Interviewer: The target is a single-stranded DNA-binding protein from Nitrospira.

Target sequence: MTYAHVELVGRVATTPVCAAVGARRVTNLRVAIDRPIQATRPGHTPPLFLSVCIWDHALDHQLPSLTKGQTVKVTGRLDTRTSAHTGLTYTHVVTDHIELMPPEVHRRAA

Starting nanobody, numbered sequentially: QVQLVESGGGLVQAGGSLRLSCAASGYVDSVLLYGWFRQAPGKEREGVAAMFAFLGEILYADSVKGRFTISRDKGKNTVYLQMDSLKPEDTATYYCAAIAPEDPASIKIHWGQGTQVTVSS

Here is the predicted structure of the unmutated complex.
């Protein structure tokens, strides 16, 4: 079996949805990653959005609740699914580790 | 966008079995996770089983592990909960749930209407 392991840094784009199954928890959220500005199309490149699935073992119990707008670093396995009916591809990350990151100090405005 | 309809509930003697079904329709290809939850009168809703829609990883609550089995028929967009060795403590309304995005910047849990399971001693 082959797989993709990834590290990404992005902002939490959704209010996380948590579900508890017994003593285990799973959290689902989406992360937005800004893409490089292209000289020929500045300001028109939308963020890359990825679904992030987080099992309770990847959550540090000392982390505060994740909220929309926070910057996170996520490492994990990348996976994709293609709808047989629509042909659309959905991309998600099964998280191995997640941590809060401060926003970049010199992040460009707009 | 995702609709869930449960069926298969009923009255059963302790030690018996039931199989719940959840028919999923609408924009089901975007579903990330399916789950079964239950709620007894006066208690909070609790998760009993969940599975990732395409990764196949499955979780069970300790109270049902070894007795309940979640499974899925992708051809029919149907999620099942096989419940064996039922106990009176399993009496509850059982709900199917799905976690799915609604648009690029949103994610939501979708609930079915519930089906009653009653286990008599």
């Amino acid at each position: 079996m082959t797989y993709a392991h990834v590290e990404l840094v992005g902002r939490v784009a959704t209010t996380p949805v948590c579900a508890a199954v017994g003593a285990r928890r799973v959290t689902n959220l989406r992360v937005a990653i800004d893409r490089p500005i292209q000289a020929t199309r500045p300001g028109h490149t939308p963020p890359l959005f990825l679904s992030v699935c987080i099992w309770d073992h990847a959550l540090d119990h000392q982390l505060p609740s994740l909220t929309k707008g926070q910057t996170v670093k996520v490492t994990g396995r990348l996976d994709t699914r293609t709808s047989a009916h629509t042909g659309l591809t959905y991309t998600h990350v099964v998280t191995d580790h997640i941590e809060l990151m401060p926003p970049e100090v010199h992040r460009r405005a707009a | 966008q995702v609709q869930l309809v449960e069926s298969g509930g009923g009255l059963v003697q302790a030690g018996g079995s039931l199989r719940l079904s959840c028919a999923a329709s609408g924009y089901v290809d975007s579903v990330l996770l399916y789950g079964w939850f239950r709620q007894a009168p006066g208690k909070e809703r609790e998760g009993v089983a969940a599975m990732f829609a395409f990764l196949g990883e499955i979780l069970y609550a300790d109270s049902v592990k070894g007795r309940f089995t979640i499974s899925r028929d992708k051809g029919k967009n149907t999620v099942y909960l096989q419940m064996d060795s039922l106990k009176p403590e399993d009496t509850a309304t059982y709900y199917c749930a799905a976690i799915a995005p609604e648009d690029p910047a949103s994610i939501k849990i979708h609930w079915g209407q519930g089906t009653q399971v009653t286990v008599s001693s």

Designer: Every structure and binding outcome here is a computed prediction, with nothing measured in an assay.

Interviewer: The first step is Ile107His, in the nanobody's CDR3. True or false: it binds less tightly than its parent, the starting design.

Designer: True, it is predicted to bind far less tightly. Ile107 nestles among the target's Thr14, Val17, Asn28 and Leu29, while the histidine variant has no reliable placement. A flat, polar ring probably fits poorly where a branched hydrocarbon sits. The parent stays.

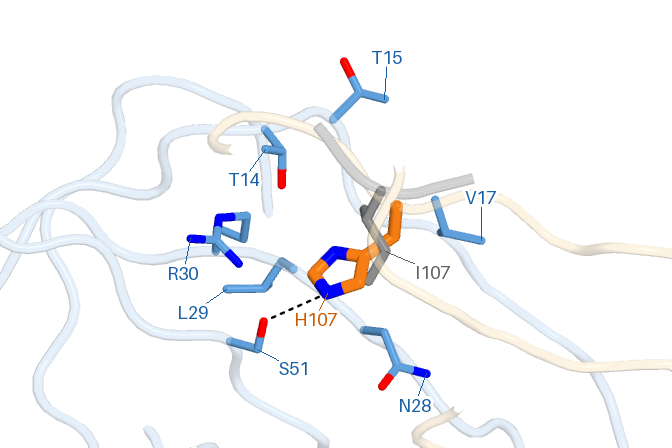
Ile107His near target Thr14, Val17, Asn28 and Leu29, with the old side chain gray, the new one orange and target residues blue. The close-ups each come from a single predicted structure, whose polar contacts are dashed; the text goes by what most predictions agree on, which may be fewer bonds.

Interviewer: Does Tyr27Leu, in CDR1, retain less affinity than the parent?

Designer: No, predicted affinity is about the same. Tyr27 lies against target Tyr90 and hydrogen-bonds to it, whereas leucine makes no lasting contact. That pairing seems dispensable, but with nothing gained, Tyr27 stays.

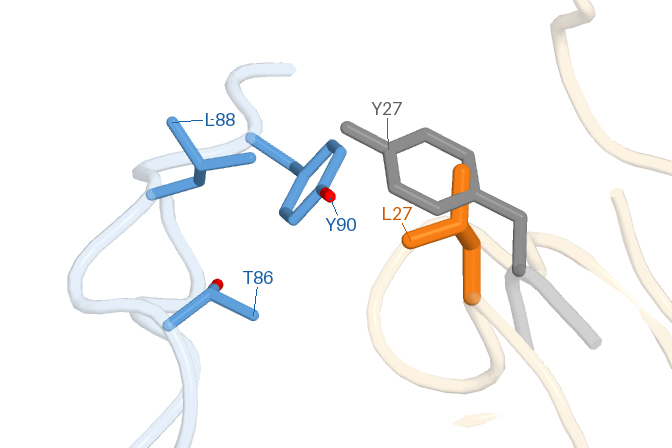
Tyr27Leu with target Thr86, Leu88 and Tyr90.

Interviewer: Suppose someone swaps in Phe52His, in CDR2. Is that an upgrade?

Designer: No, the prediction is more of a wash. Phenylalanine touches target Val26, Cys53 and Trp55. Histidine gives up Val26, adds His92 and Val94, and hydrogen-bonds to His92, while the binder's Leu33 picks up target Trp55. The site apparently accepts a polar group, though the parent is unchanged.

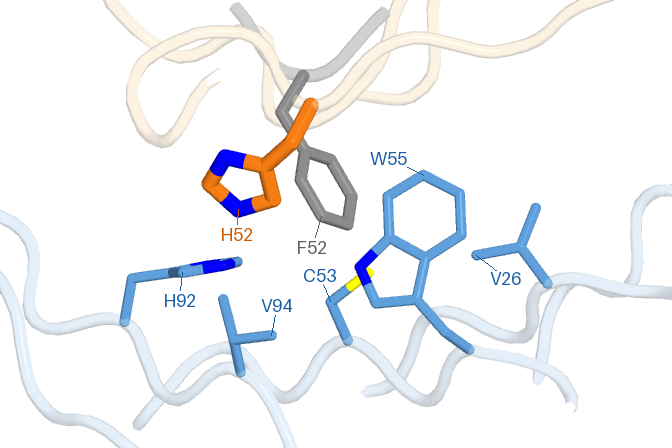
Phe52His among target Val26, Cys53, Trp55, His92 and Val94.

Interviewer: Does Asp29Ser, in CDR1, improve recognition of the target?

Designer: No, predicted recognition worsens sharply. Asp29 rests against target Ser83 and hydrogen-bonds to it, and with serine the complex becomes uncertain. Serine can form hydrogen bonds too, so aspartate's reach or charge may be what matters. We keep Asp29.

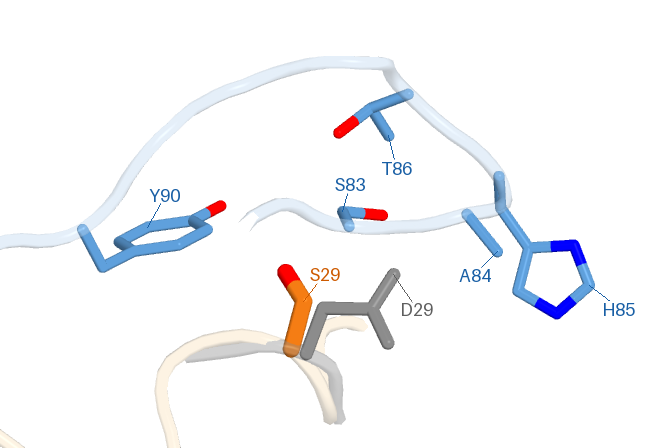
Asp29Ser overlaid on the parent's pose, near target Ser83, Ala84 and His85.

Interviewer: Claim: Glu57Ile/Lys108Leu makes a better binder. Agree or disagree?

Designer: Disagree; it is predicted to bind worse. Glu57, in CDR2, lies against target Trp55 and hydrogen-bonds to it, which an isoleucine side chain cannot do. Lys108, in CDR3, only grazes target Val17. The variant has no dependable pose, and either swap could be responsible. Neither is kept.

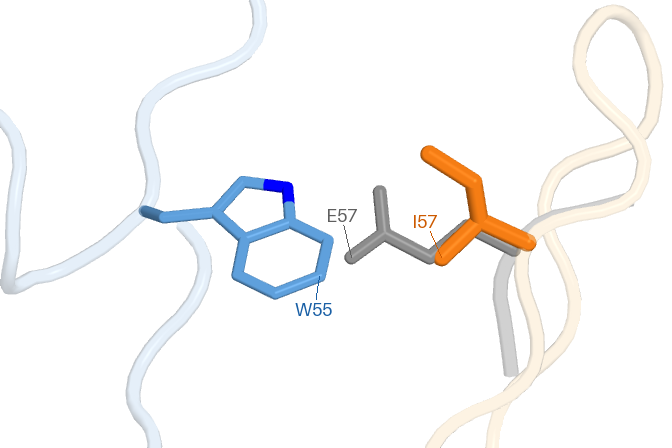
Glu57Ile beside target Trp55.

Interviewer: True or false: Phe52Leu/Ile99Thr boosts affinity.

Designer: True, predicted affinity goes up. Leu52 keeps target Cys53 and Trp55 and trades Val26 for Val94. In CDR3, Ile99 touches target Val17 and Asn28, while Thr99 keeps only Asn28. Elsewhere, the binder's Leu33 and Ala50 reach target Trp55, and its Leu59 reaches target His57. Smaller side chains may let the surfaces settle closer, though neither swap can take the credit alone. This becomes the parent.

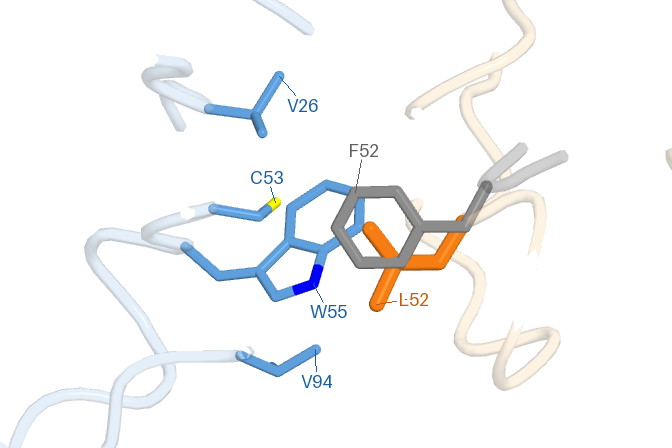
Phe52Leu with target Val26, Cys53, Trp55 and Val94.

Interviewer: Next is Ile109Arg, in CDR3. True or false: it binds less tightly than this parent.

Designer: True, and by a wide predicted margin. Ile109 makes a hydrophobic contact with target Val17, and the arginine variant finds no convincing position. In this parent, a long charged side chain apparently fails to make up for that contact. Ile109 stays.

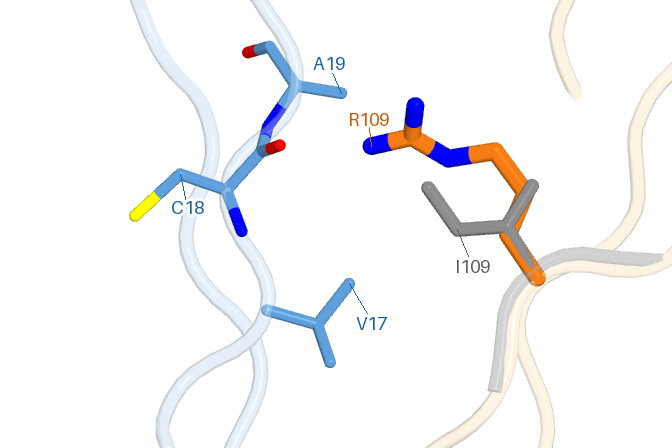
Ile109Arg overlaid on the parent's pose, beside target Val17, Cys18 and Ala19.

Interviewer: Does Leu32Tyr, in CDR1, retain less affinity?

Designer: Yes, far less in the prediction. Leu32 sits against Asn28 and Ser51 on the target's strands. With tyrosine the docking is unresolved, plausibly because the larger, rigid ring lacks room. The swap is dropped.

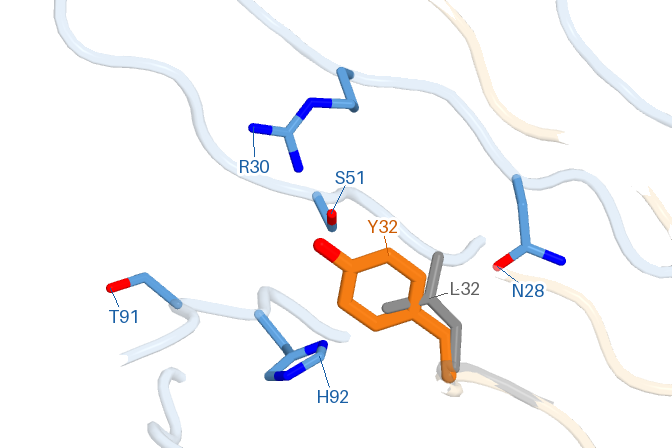
Leu32Tyr overlaid on the parent's pose, near target Asn28, Arg30, Ser51 and His92.

Interviewer: Would Ala50Gly/Pro101Gln be an upgrade?

Designer: No, a large predicted downgrade. Ala50, in CDR2, touches target Trp55, and Pro101, in CDR3, just brushes target Arg30. The variant has no trustworthy pose. Both swaps free up the backbone, which could loosen the loops, but their effects can't be separated. The parent stands.

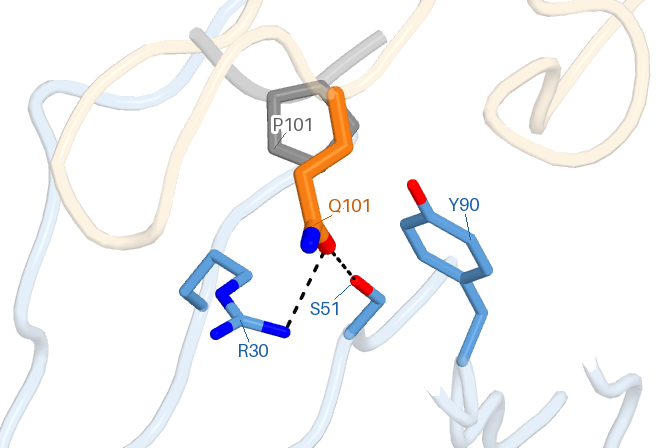
Pro101Gln with target Arg30, Ser51 and Tyr90.

Interviewer: Does Pro101Ile improve recognition?

Designer: Yes, predicted recognition improves. Where proline hardly reaches target Arg30, isoleucine rests against both Arg30 and Tyr90. Its hydrocarbon probably suits the arginine's stalk and the tyrosine's ring. The gain comes even though the binder's Ser30 loses target Tyr90 and its Ala50 loses target Trp55. This is the new parent.

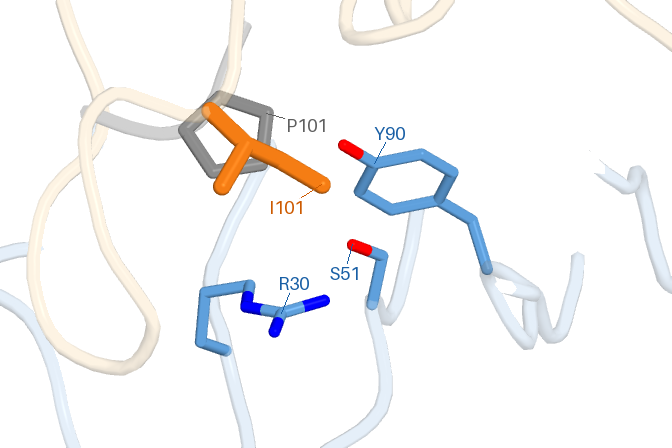
Pro101Ile with target Arg30, Ser51 and Tyr90.

Interviewer: Claim: Asp29Asn/Leu33Glu, both in CDR1, gives a better binder. Agree?

Designer: Disagree; it is predicted to bind much worse. In this parent, Asp29 forms a salt bridge with target Arg81 as well as its hydrogen bond to Ser83, and Leu33 touches target Val26. The pair removes the bridging charge and puts a charge at a hydrophobic contact. Either could explain why no clear complex emerges, and both are discarded.

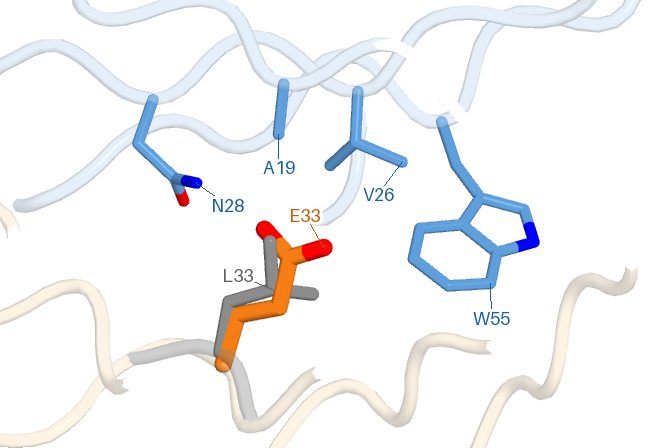
Leu33Glu overlaid on the parent's pose, near target Ala19, Val26, Asn28 and Trp55.

Interviewer: True or false: Leu52Asp/Ile109Arg boosts affinity.

Designer: True, predicted affinity rises. Asp52 gives up leucine's contacts with target Cys53, Trp55 and Val94 to touch and hydrogen-bond with His92. Arg109 leaves target Val17, lies along Ala19 and hydrogen-bonds to the backbone of Cys18. The binder's Asp29 and Val31 gain backbone hydrogen bonds with target Arg81, and its Ser30 regains target Tyr90, while its Glu57 loses the hydrogen bond to target Trp55. Both swaps carry forward.

Interviewer: Why does Ile109Arg fare differently this time?

Designer: The contacts don't settle that. It now accompanies both Asp52 and Ile101, so its effect seems to depend on the rest of the binder. Nothing isolates Asp52 either, so the credit belongs to the pair.

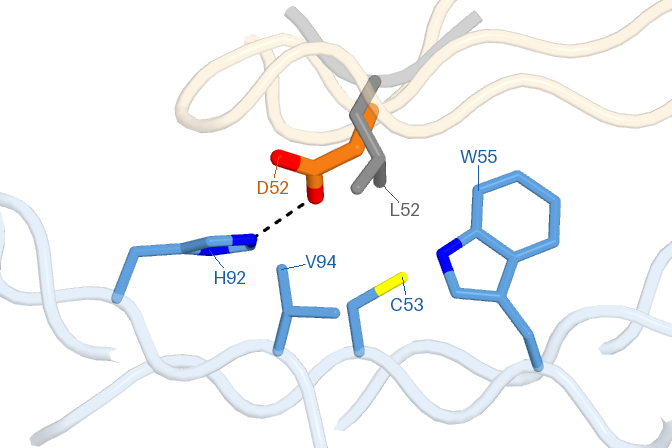
Leu52Asp with target Cys53, Trp55, His92 and Val94.

Interviewer: True or false: Leu55Phe/Ser106Tyr binds less tightly than that parent.

Designer: True, far less tightly in the prediction. Leu55, in CDR2, fits against target Arg77, Asp79 and Val94, while Ser106, in CDR3, skims target Thr14. With both enlarged to aromatic rings, the binder's placement is doubtful. Crowding at either site is possible, and neither swap stays.

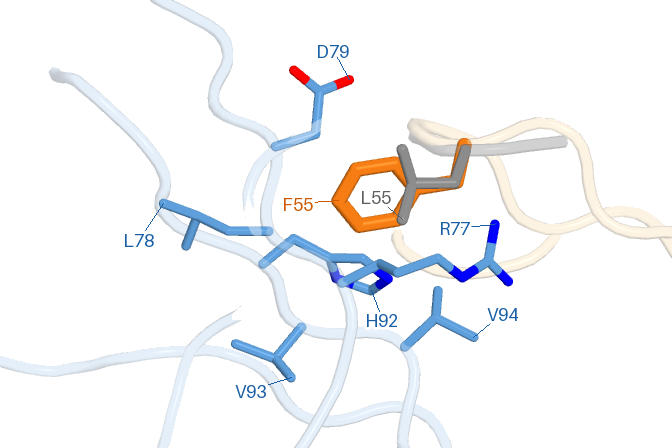
Leu55Phe overlaid on the parent's pose, near target Arg77, Asp79 and Val94.

Interviewer: Does Met51His, in CDR2, retain less affinity?

Designer: Yes, it is expected to retain much less, and no firm pose remains. Met51 has only a glancing contact with target Trp55, so the interface explains little. It may support the loop from within the nanobody's fold. We keep methionine.

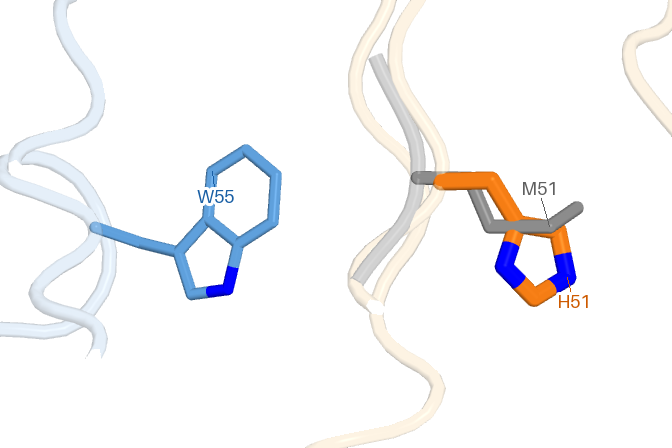
Met51His overlaid on the parent's pose, with target Trp55.

Interviewer: Suppose we take Pro104Arg/Ile107Thr, both in CDR3. An upgrade?

Designer: No, a steep predicted downgrade. Pro104 leans on target Phe49 and makes a backbone hydrogen bond with Arg30. Ile107 touches target Thr14, Val17, Asn28, Leu29 and Arg30. The variant can't be placed with confidence. Arginine brings positive charge near target Arg30, and threonine is smaller and more polar than isoleucine, so either might unseat the loop. The parent holds.

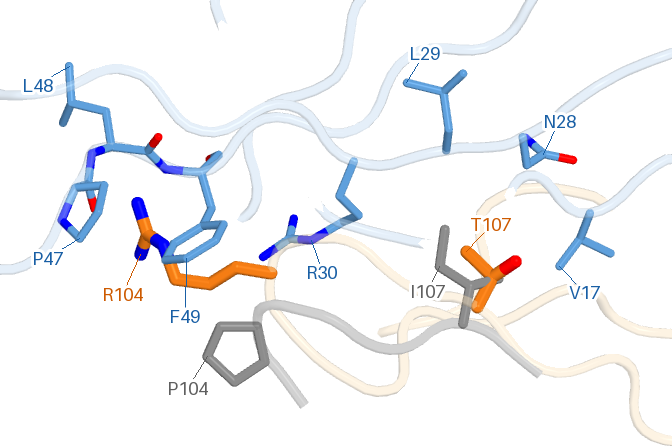
Pro104Arg/Ile107Thr overlaid on the parent's pose, near target Val17, Asn28, Arg30 and Phe49.

Interviewer: Does Ile101Val/Ala105Gly, also in CDR3, improve recognition?

Designer: No, predicted recognition worsens greatly. Ile101 spans target Arg30 and Tyr90, and Ala105 lightly touches target Ala13 and Thr14. Each swap removes just one carbon, yet the pose becomes unreliable. Valine may fall short, or glycine may make the loop too flexible. Neither is adopted.

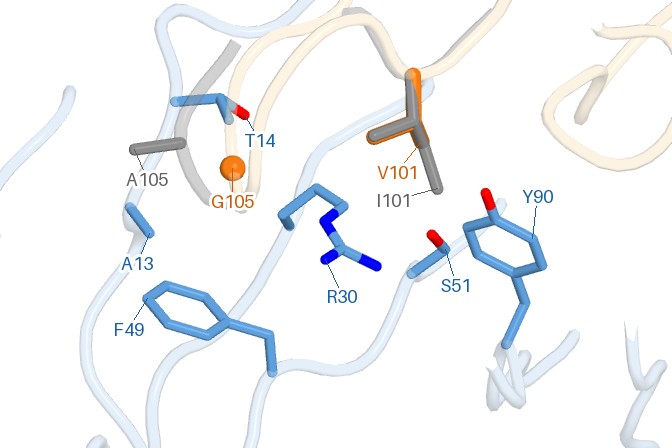
Ile101Val/Ala105Gly overlaid on the parent's pose, near target Ala13, Thr14, Arg30 and Tyr90.

Interviewer: Claim: Ala50Gly/Ala105Trp is a better binder. Agree or disagree?

Designer: Disagree; it is predicted to be far worse, with no settled pose. Ala50 touches target Trp55 again in this parent, and glycine removes its methyl group. Tryptophan adds great bulk where Ala105 only skirts target Ala13 and Thr14. Ala50Gly has now appeared in two losing pairs, but never alone, so blame stays uncertain. Both alanines remain.

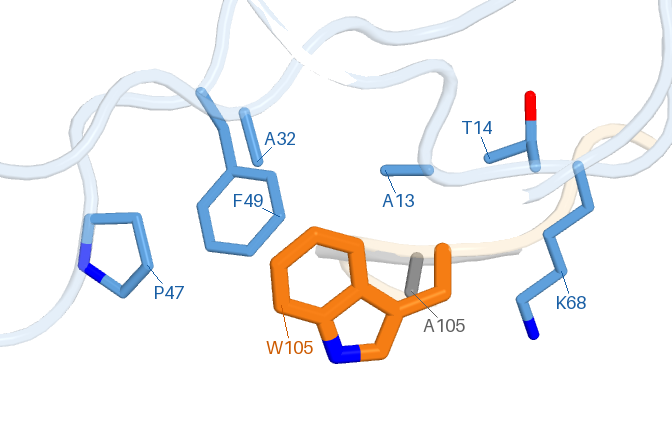
Ala105Trp overlaid on the parent's pose, near target Ala13, Thr14, Pro47 and Phe49.

Interviewer: True or false: Asp52Arg/Leu55Gly boosts affinity.

Designer: False; predicted affinity falls heavily, and the binding arrangement is unclear. Asp52's hydrogen-bonding carboxylate at target His92 gives way to a long, positive side chain. Glycine strips away Leu55's contacts with target Arg77, Asp79 and Val94. Either loss could suffice, and the parent stays.

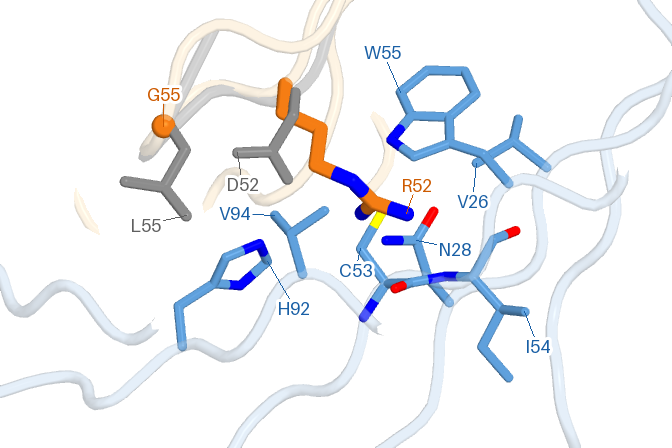
Asp52Arg/Leu55Gly overlaid on the parent's pose, near target Cys53, Trp55, His92 and Val94.

Interviewer: Which design comes out best overall?

Designer: The one carrying Phe52Asp/Ile99Thr/Pro101Ile/Ile109Arg. It is predicted to bind far better than the start, with a confidently modelled interface.

Final sequence: QVQLVESGGGLVQAGGSLRLSCAASGYVDSVLLYGWFRQAPGKEREGVAAMDAFLGEILYADSVKGRFTISRDKGKNTVYLQMDSLKPEDTATYYCAATAIEDPASIKRHWGQGTQVTVSS

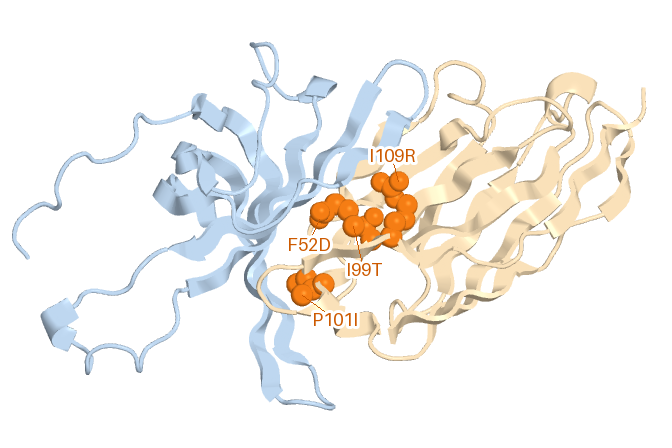
The whole final complex, with the target pale blue, the binder pale orange and side chains that differ from the start as orange spheres.

Interviewer: What does this target want from a binder?

Designer: The predictions favor hydrophobic side chains of the right size across its strands. In CDR3, that means Ile107 by target Val17 and Leu29, Ile101 across target Arg30 and Tyr90, and Pro104 on target Phe49. In the other loops, it means Leu32 by target Asn28 and Ser51, Leu33 by target Val26 and Trp55, and Leu55 by target Val94. Single swaps support positions 32, 101 and 107, while the others rest on contacts and paired swaps.

They also favor well-placed polar groups: Asp29 at target Ser83 and Arg81, Glu57 in a salt bridge with target Arg77, and Asp52 at target His92 together with Arg109 at the backbone of target Cys18. The smaller Thr99, by target Asn28, is favored as part of a pair. The binder's Gly47 adds backbone hydrogen bonds with target Ala20 and Gly22, though no step tests it. Position 27 tolerates leucine, and position 52 accepts several chemistries.

The predictions argue against a polar ring at binder position 107, tyrosine at 32, serine at 29 and histidine at 51. Every pair that introduces glycine also fares badly. And Arg109 should not be assumed to help outside the combination in which it succeeds.